Client: What is the target?

Consultant: It is a syntaxin 6/10/61 N-terminal domain-containing protein from Collembola, the springtails, possibly just one domain of it. The site is a helical surface mixing charged and hydrophobic side chains.

Client: The target sequence is: MSLDDPFIVVKDEVCKALGRTRELFQHWSENCQGSNEVSEWVASQLRNGLRSLEWDLDDLEATLAIAKRQGLRDNKEISSRLNFIIKTRQEIQISIILWRNWEIKR

The starting nanobody is: QVQLQESGGGLVQAGGSLRLSCAASAALSSIKTVGWYRQAPGKERAAAAAALGGVALPAADSVKGRFTISRDNAKNTVYLQMNSLKPEDTAVYYCAARRWGFDAKEYWGQGTQVTVSS

Structure prediction before any mutation:
């Protein structure tokens, strides 16, 4: 596989992580604030996933800065990639807030 | 688990060059990001150079044009070429990496000292 465009490779990773994070968040919410081994494992996985997503989004922003500076992509493609980053940050920000509220309450 | 070991530090006069090595215990293809960080005495650790999927990321202004990150996949080793060194580059340099996948761990080396004399 070519790594000539790191944005595409990292975006694929982000999409997989988003899917898993959504599944974990649903499972956590459906089990209603219980504190048991399964709930703690799900909580740990969710925290790891959200942290990993934050790092990946920072990396994607860095690749976009390179592409813009070097003229590698036209403005339409840059805007499309920026929209992906913005929407993904908005989604995980909501999840991070909900997660922090759960940790405080327990 | 990824172990990272830095080497190649030392004493060098201002204007000189030095190449740091970071040997990894895992194939470089499994590493998503790898970076060089430095910490001067009394200062916070700061990024010096980084690569994502093998592509160098923009450098900080303080090292722009002077530091280059590269790799040798056969040796599982990442390099930092430091040119036109200045006394303010004096610091302990650390290699750090993150792997592909749903892994929220950062792996750090123990560091190598670089001292640039005037």
């Amino acid at each position: 596989m070519s790594l000539d465009d790191p944005f595409i490779v990292v975006k694929d990773e982000v999409c997989k992580a988003l899917g898993r994070t959504r599944e974990l968040f649903q499972h956590w919410s459906e089990n209603c604030q219980g504190s048991n081994e399964v709930s703690e494992w799900v909580a740990s996985q969710l925290r790891n996933g959200l942290r990993s997503l934050e790092w990946d989004l920072d990396d994607l922003e860095a690749t976009l800065a390179i592409a813009k500076r070097q003229g590698l992509r036209d403005n339409k493609e840059i805007s499309s990639r920026l929209n992906f980053i913005i929407k993904t940050r908005q989604e995980i920000q909501i999840s991070i807030i909900l997660w922090r509220n759960w940790e405080i309450k327990r | 688990q990824v172990q990272l070991q830095e080497s190649g530090g030392g004493l060098v006069q201002a204007g000189g060059s030095l190449r740091l090595s970071c040997a990894a215990s895992a194939a470089l293809s499994s590493i998503k990001t790898v970076g060089w960080y430095r910490q001067a005495p009394g200062k916070e650790r700061a990024a010096a150079a980084a690569a994502l999927g093998g592509v160098a990321l923009p450098a900080a202004d303080s090292v722009k044009g002077r530091f280059t990150i590269s790799r040798d996949n056969a040796k599982n080793t990442v390099y930092l070429q430091m040119n036109s060194l200045k006394p303010e580059d004096t610091a302990v340099y650390y290699c750090a990496a993150r792997r592909w996948g749903f892994d929220a761990k950062e792996y750090w080396g123990q560091g190598t000292q670089v001292t640039v004399s005037s």

Consultant: Numbering runs sequentially along each chain, without an antibody scheme. Every structure and change in binding here comes from computation, not measurement. Each step is compared with the parent, the best design so far.

Client: What does L52R+F102M do, in the nanobody's CDR2 and CDR3?

Consultant: The start has no reliable pose, so neither old residue has assignable contacts. The pair is predicted to impair binding. Placement stays uncertain, and the start remains the parent.

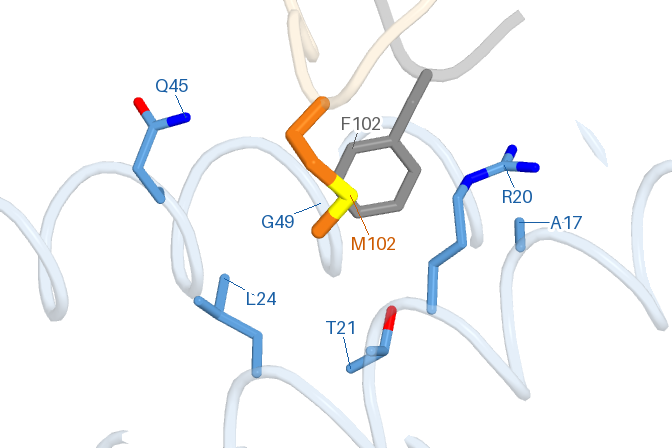
F102M near target R20, L24 and G49, with the old side chain gray, the new one orange and target residues blue. In every panel, a dashed line is a polar contact in that particular model; the description keeps to bonds found in a majority of the models.

Client: And G101P+D103N in CDR3?

Consultant: Their original contacts are likewise unknown. The variant underperforms in silico, with no settled pose to explain why.

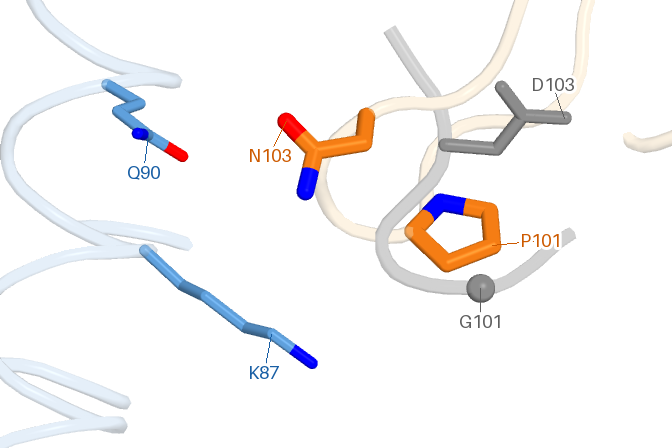
G101P+D103N with target K87 and Q90.

Client: What about T33S in CDR1, together with F102M?

Consultant: Neither old residue can be placed against the target. Predicted binding is essentially unchanged, the pose is still unresolved, and the parent stays.

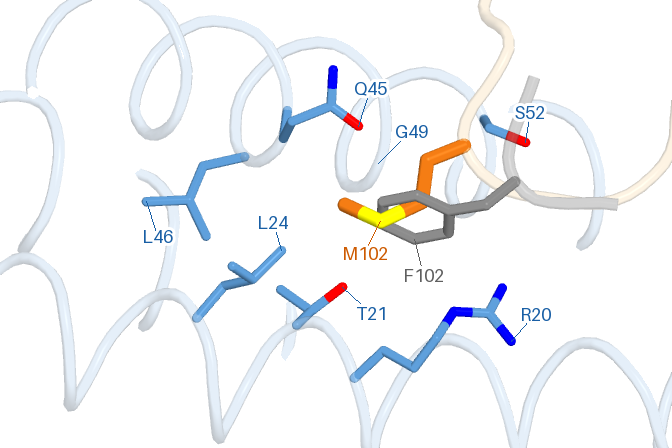
F102M with target R20, L24 and G49.

Client: How does K32R+A104W fare?

Consultant: These CDR1 and CDR3 positions also lack defined partners. The predicted effect is negative, and the larger side chains bring no dependable pose.

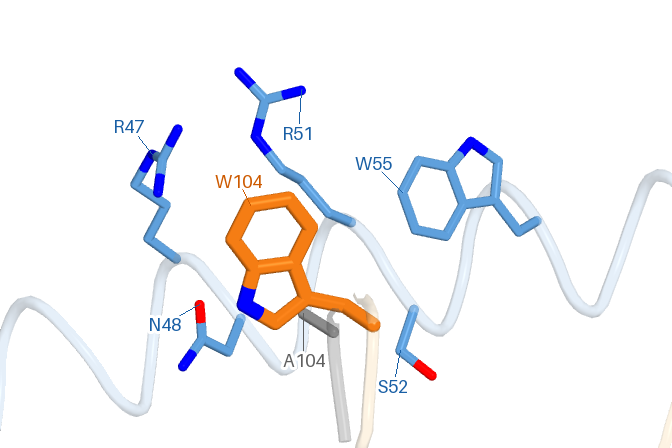
A104W with target N48, R51 and W55.

Client: And L52R alone?

Consultant: The leucine has no established contacts. Replacing it is predicted to diminish binding in this background, though the uncertain placement offers no reason.

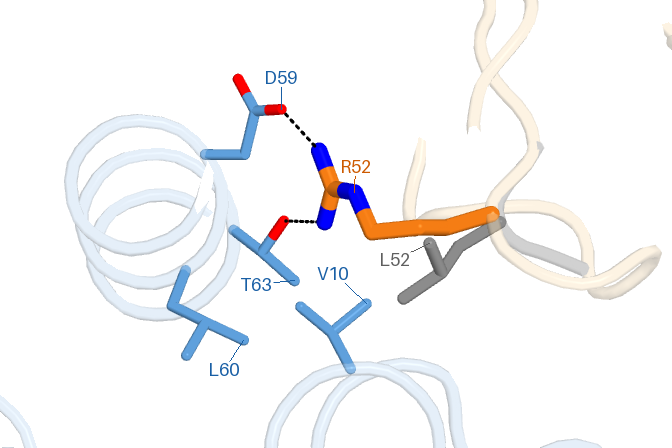
L52R with target V10, D59 and T63.

Client: What happens with G54D in CDR2?

Consultant: The glycine has no known partner. This replacement is predicted to boost binding and enters the parent. A credible pose appears, with the aspartate grazing target M1 and L3. Such light contact hardly explains the gain; losing glycine's flexibility might steady the loop.

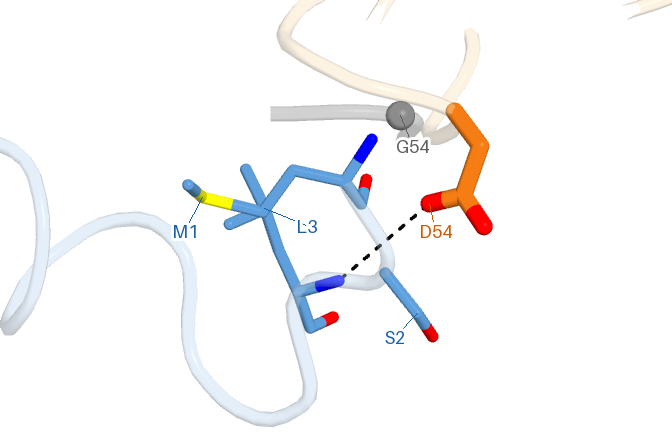
G54D with target M1, S2 and L3.

Client: What about D103T+K105E in CDR3?

Consultant: Binder D103 brushes target S52, and K105 brushes target W55. The pair outperforms in silico and is kept. T103 forms a hydrogen bond involving backbone with target S52, E105 still skims W55, and binder F102 now rests on target L24. The loop may sit better, but neither replacement can take sole credit.

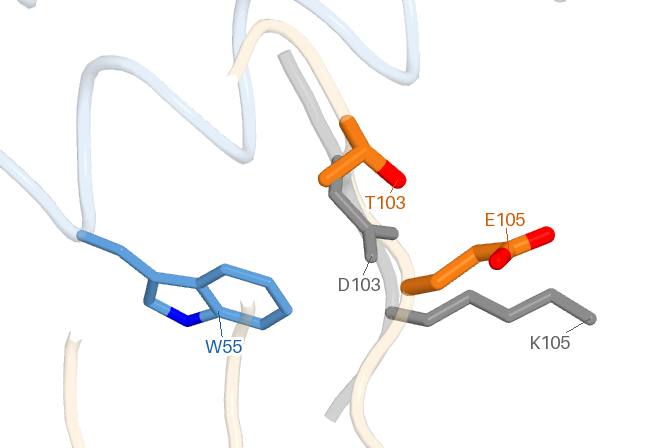
D103T+K105E with target W55.

Client: And G53E+P58L in CDR2?

Consultant: Binder G53 lightly meets target M1 and L3, while P58 lies against target I66. The predicted effect is strongly negative, and the pose becomes unreliable. Glycine and proline both shape backbones, so either loss could disturb the loop.

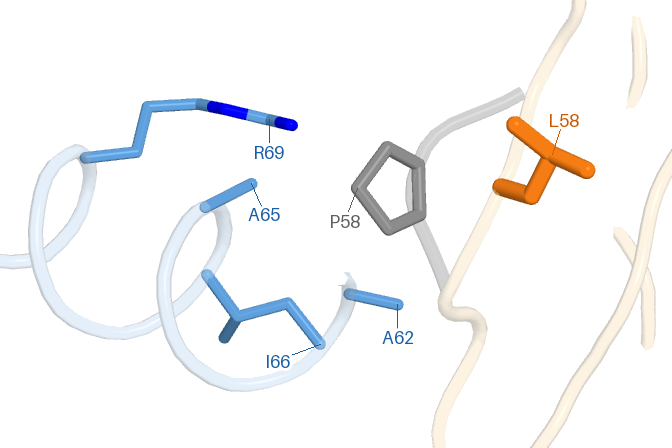
P58L with target A62, I66 and R69.

Client: How about T33L+F102M?

Consultant: Binder T33 just reaches target D59, and F102 nestles against target A17, R20, L24 and G49. This variant underperforms badly in silico, leaving no trustworthy pose. Leucine may suit the acidic neighbor poorly, though its effect is not isolated.

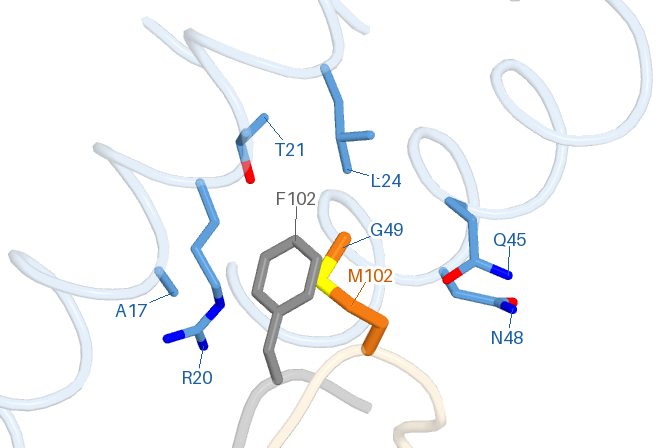
F102M with target A17, R20, L24 and G49.

Client: What does G101Y+A104I do?

Consultant: The backbone of binder G101 hydrogen-bonds to target E13, and A104 sits against target N48 and R51. The pair is predicted to impair binding severely. The pose dissolves, perhaps because one or both positions lack room for bulk.

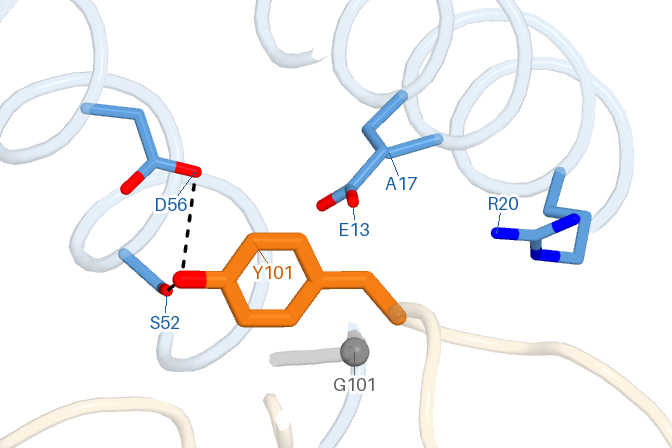
G101Y with target E13, R20 and S52.

Client: And K32R+F102L?

Consultant: Binder K32 makes a salt bridge with target D56, and F102 covers the patch around target L24. Predicted binding is sharply diminished, with no firm pose. Both replacements preserve chemical class, so altered shape may be responsible.

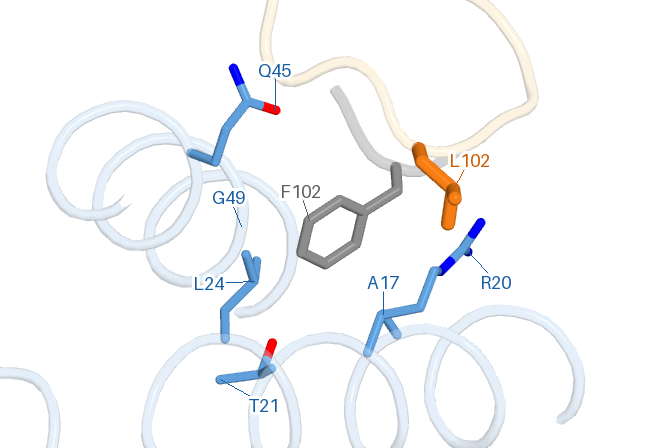
F102L with target A17, R20 and L24.

Client: What about L52R+F102M on the current parent?

Consultant: Binder L52 leans on target L3 and V10, and F102 on target A17, R20, L24 and G49. This time the pair is predicted to improve binding, and it is carried forward. R52 lies against target V10 and D59 and forms salt bridges with E13, D56 and D59, while M102 keeps only target G49. Binder K32 and T33 gain hydrogen bonds to target S52 and D59 respectively. Binder D54 releases target S2 and L3, and binder L57 leaves target A62.

Matching the acidic cluster plausibly outweighs those losses. Since the same pair underperforms on the start, it seems to depend on the replacements adopted in between.

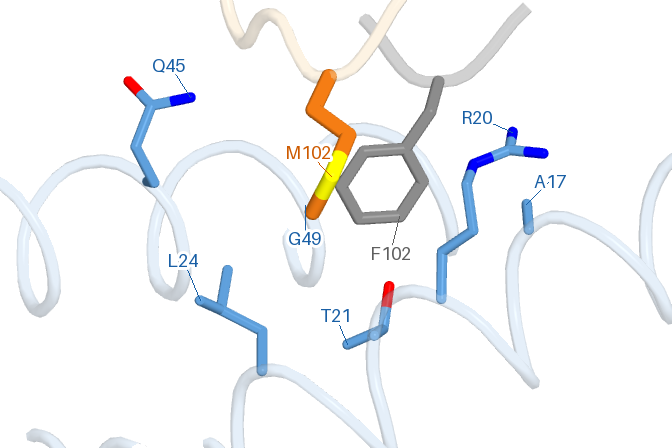
F102M with target R20, L24 and G49.

Client: How does R98F+E105L fare in CDR3?

Consultant: Binder R98 lies against target W55, which E105 only skims. The predicted effect is heavily negative, and no clear pose survives. Arginine can stack its charge on an aromatic ring, so extra hydrophobicity may be a poor substitute.

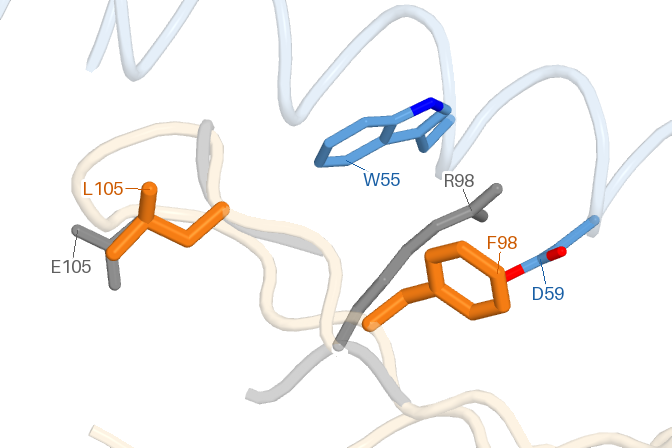
R98F+E105L with target W55 and D59.

Client: And R52N+G101N?

Consultant: Binder R52 engages target V10 and the acidic cluster, while G101 grazes target S52. The pair is predicted to diminish binding greatly, and placement becomes uncertain. Short, neutral asparagine cannot reproduce the salt bridges, a likely cost, though losing the glycine may contribute.

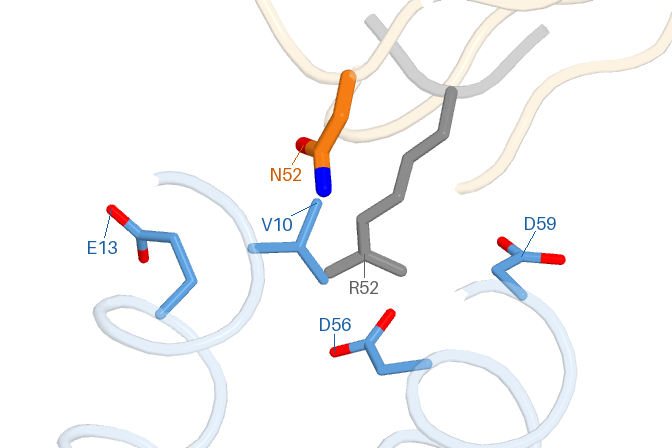
R52N with target V10, E13, D56 and D59.

Client: What about P58M+T103N?

Consultant: Binder P58 rests on target A62 and I66, and T103 lightly touches target N48, S52 and W55. The variant outperforms in silico and becomes the parent. M58 only brushes I66, and N103 keeps the same light contacts. Binder L57 regains target A62, while binder E106 loses its packing on target W55. These exchanges do not clearly explain the gain, but proline is evidently dispensable here.

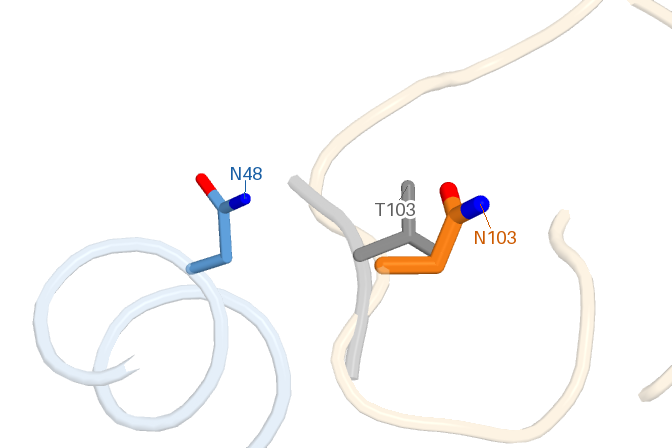
T103N with target N48.

Client: And L28I+A56T+R99L, spanning all three CDRs?

Consultant: Binder L28 and R99 have no persistent target contact, and A56 grazes target I66. Together the replacements are predicted to boost binding, so all are kept. Their own contacts are unchanged, but binder V55 now meets target V10, and binder M102 meets target R20. The benefit may come indirectly through loop positioning.

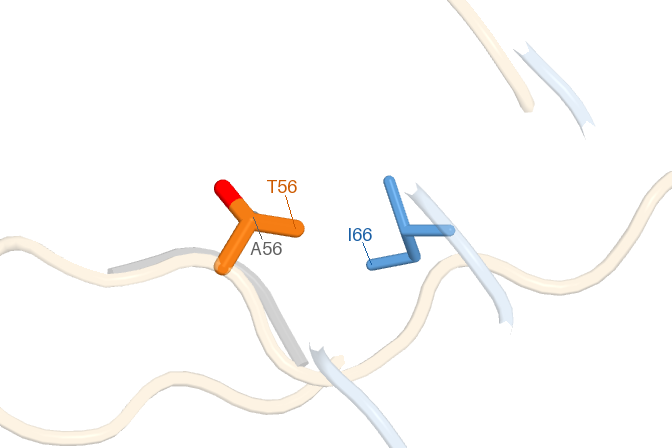
A56T with target I66.

Client: What does L57N+E106V do?

Consultant: Binder L57 sits against target D59 and A62, while E106 skims target W55. The variant underperforms by a wide margin in silico, without a dependable pose. Losing leucine's nonpolar packing is one possible cause, inseparable here from the valine's effect.

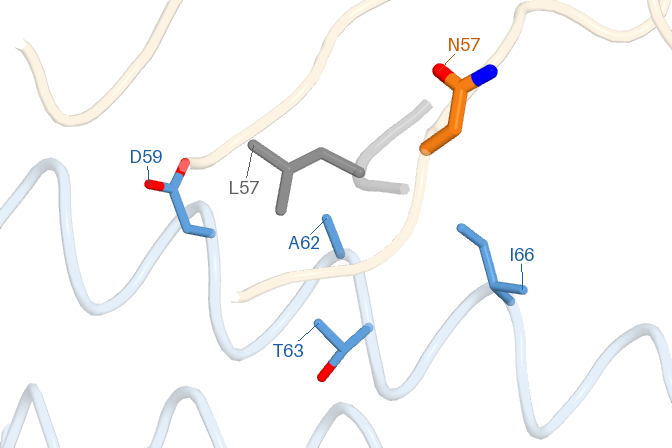
L57N with target D59, A62 and I66.

Client: And M102W?

Consultant: Binder M102 rests on target R20. The replacement is predicted to impair binding. Tryptophan nevertheless reaches target R20, T21, L24, Q45, N48 and G49, and hydrogen-bonds to the Q45 backbone. The contacts do not explain the loss, and they show that a wider footprint need not be better.

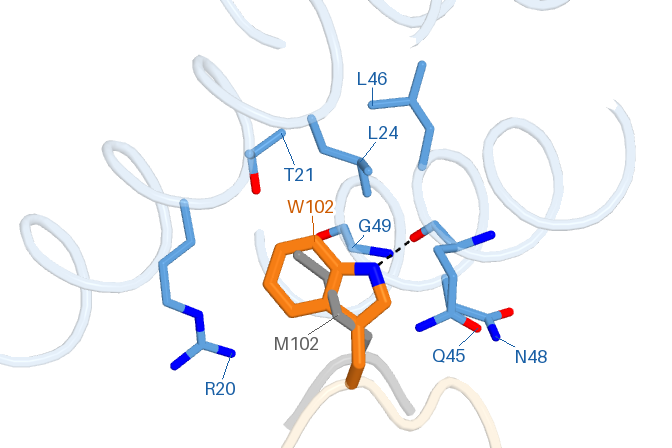
M102W with target R20, L24 and Q45.

Client: Which design is best overall?

Consultant: The parent carrying L28I+L52R+G54D+A56T+P58M+R99L+F102M+D103N+K105E. It far outperforms the start in silico and has a confidently modelled interface. Its sequence is: QVQLQESGGGLVQAGGSLRLSCAASAAISSIKTVGWYRQAPGKERAAAAAARGDVTLMAADSVKGRFTISRDNAKNTVYLQMNSLKPEDTAVYYCAARLWGMNAEEYWGQGTQVTVSS

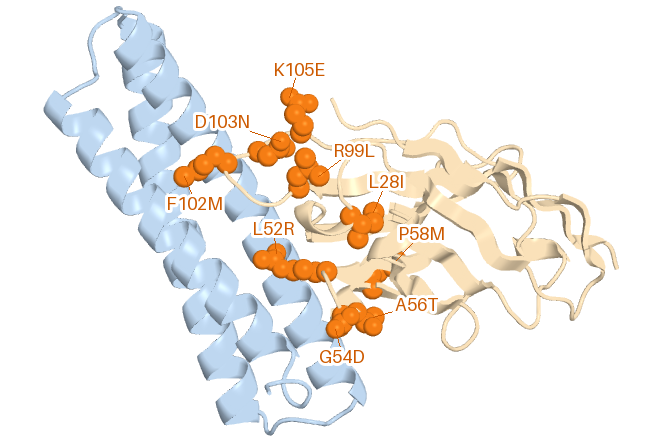
The final complex, with the target pale blue, the binder pale orange and side chains differing from the start as orange spheres.

Client: So what does this target want from a binder?

Consultant: The predictions favor long, positive side chains facing its acidic cluster, once the loops are suitably placed. Binder R52 pairs with target E13, D56 and D59, and binder K32 with target D56 and S52.

Around that center they favor close packing: nonpolar binder V55 on target P6 and V10, L57 on target D59 and A62, and aromatic W100 on target E13. Binder R98 lies on target W55, flexible M102 on target R20, and small A104 against target N48 and R51. Binder framework K64 sits near target R69, a possible repulsion that remains untested.

The predictions disfavor tryptophan at binder 102. They also caution against removing the charge at binder 52 or 98, enlarging G53, G101 or A104, and making L57 polar, although that evidence comes from combined replacements.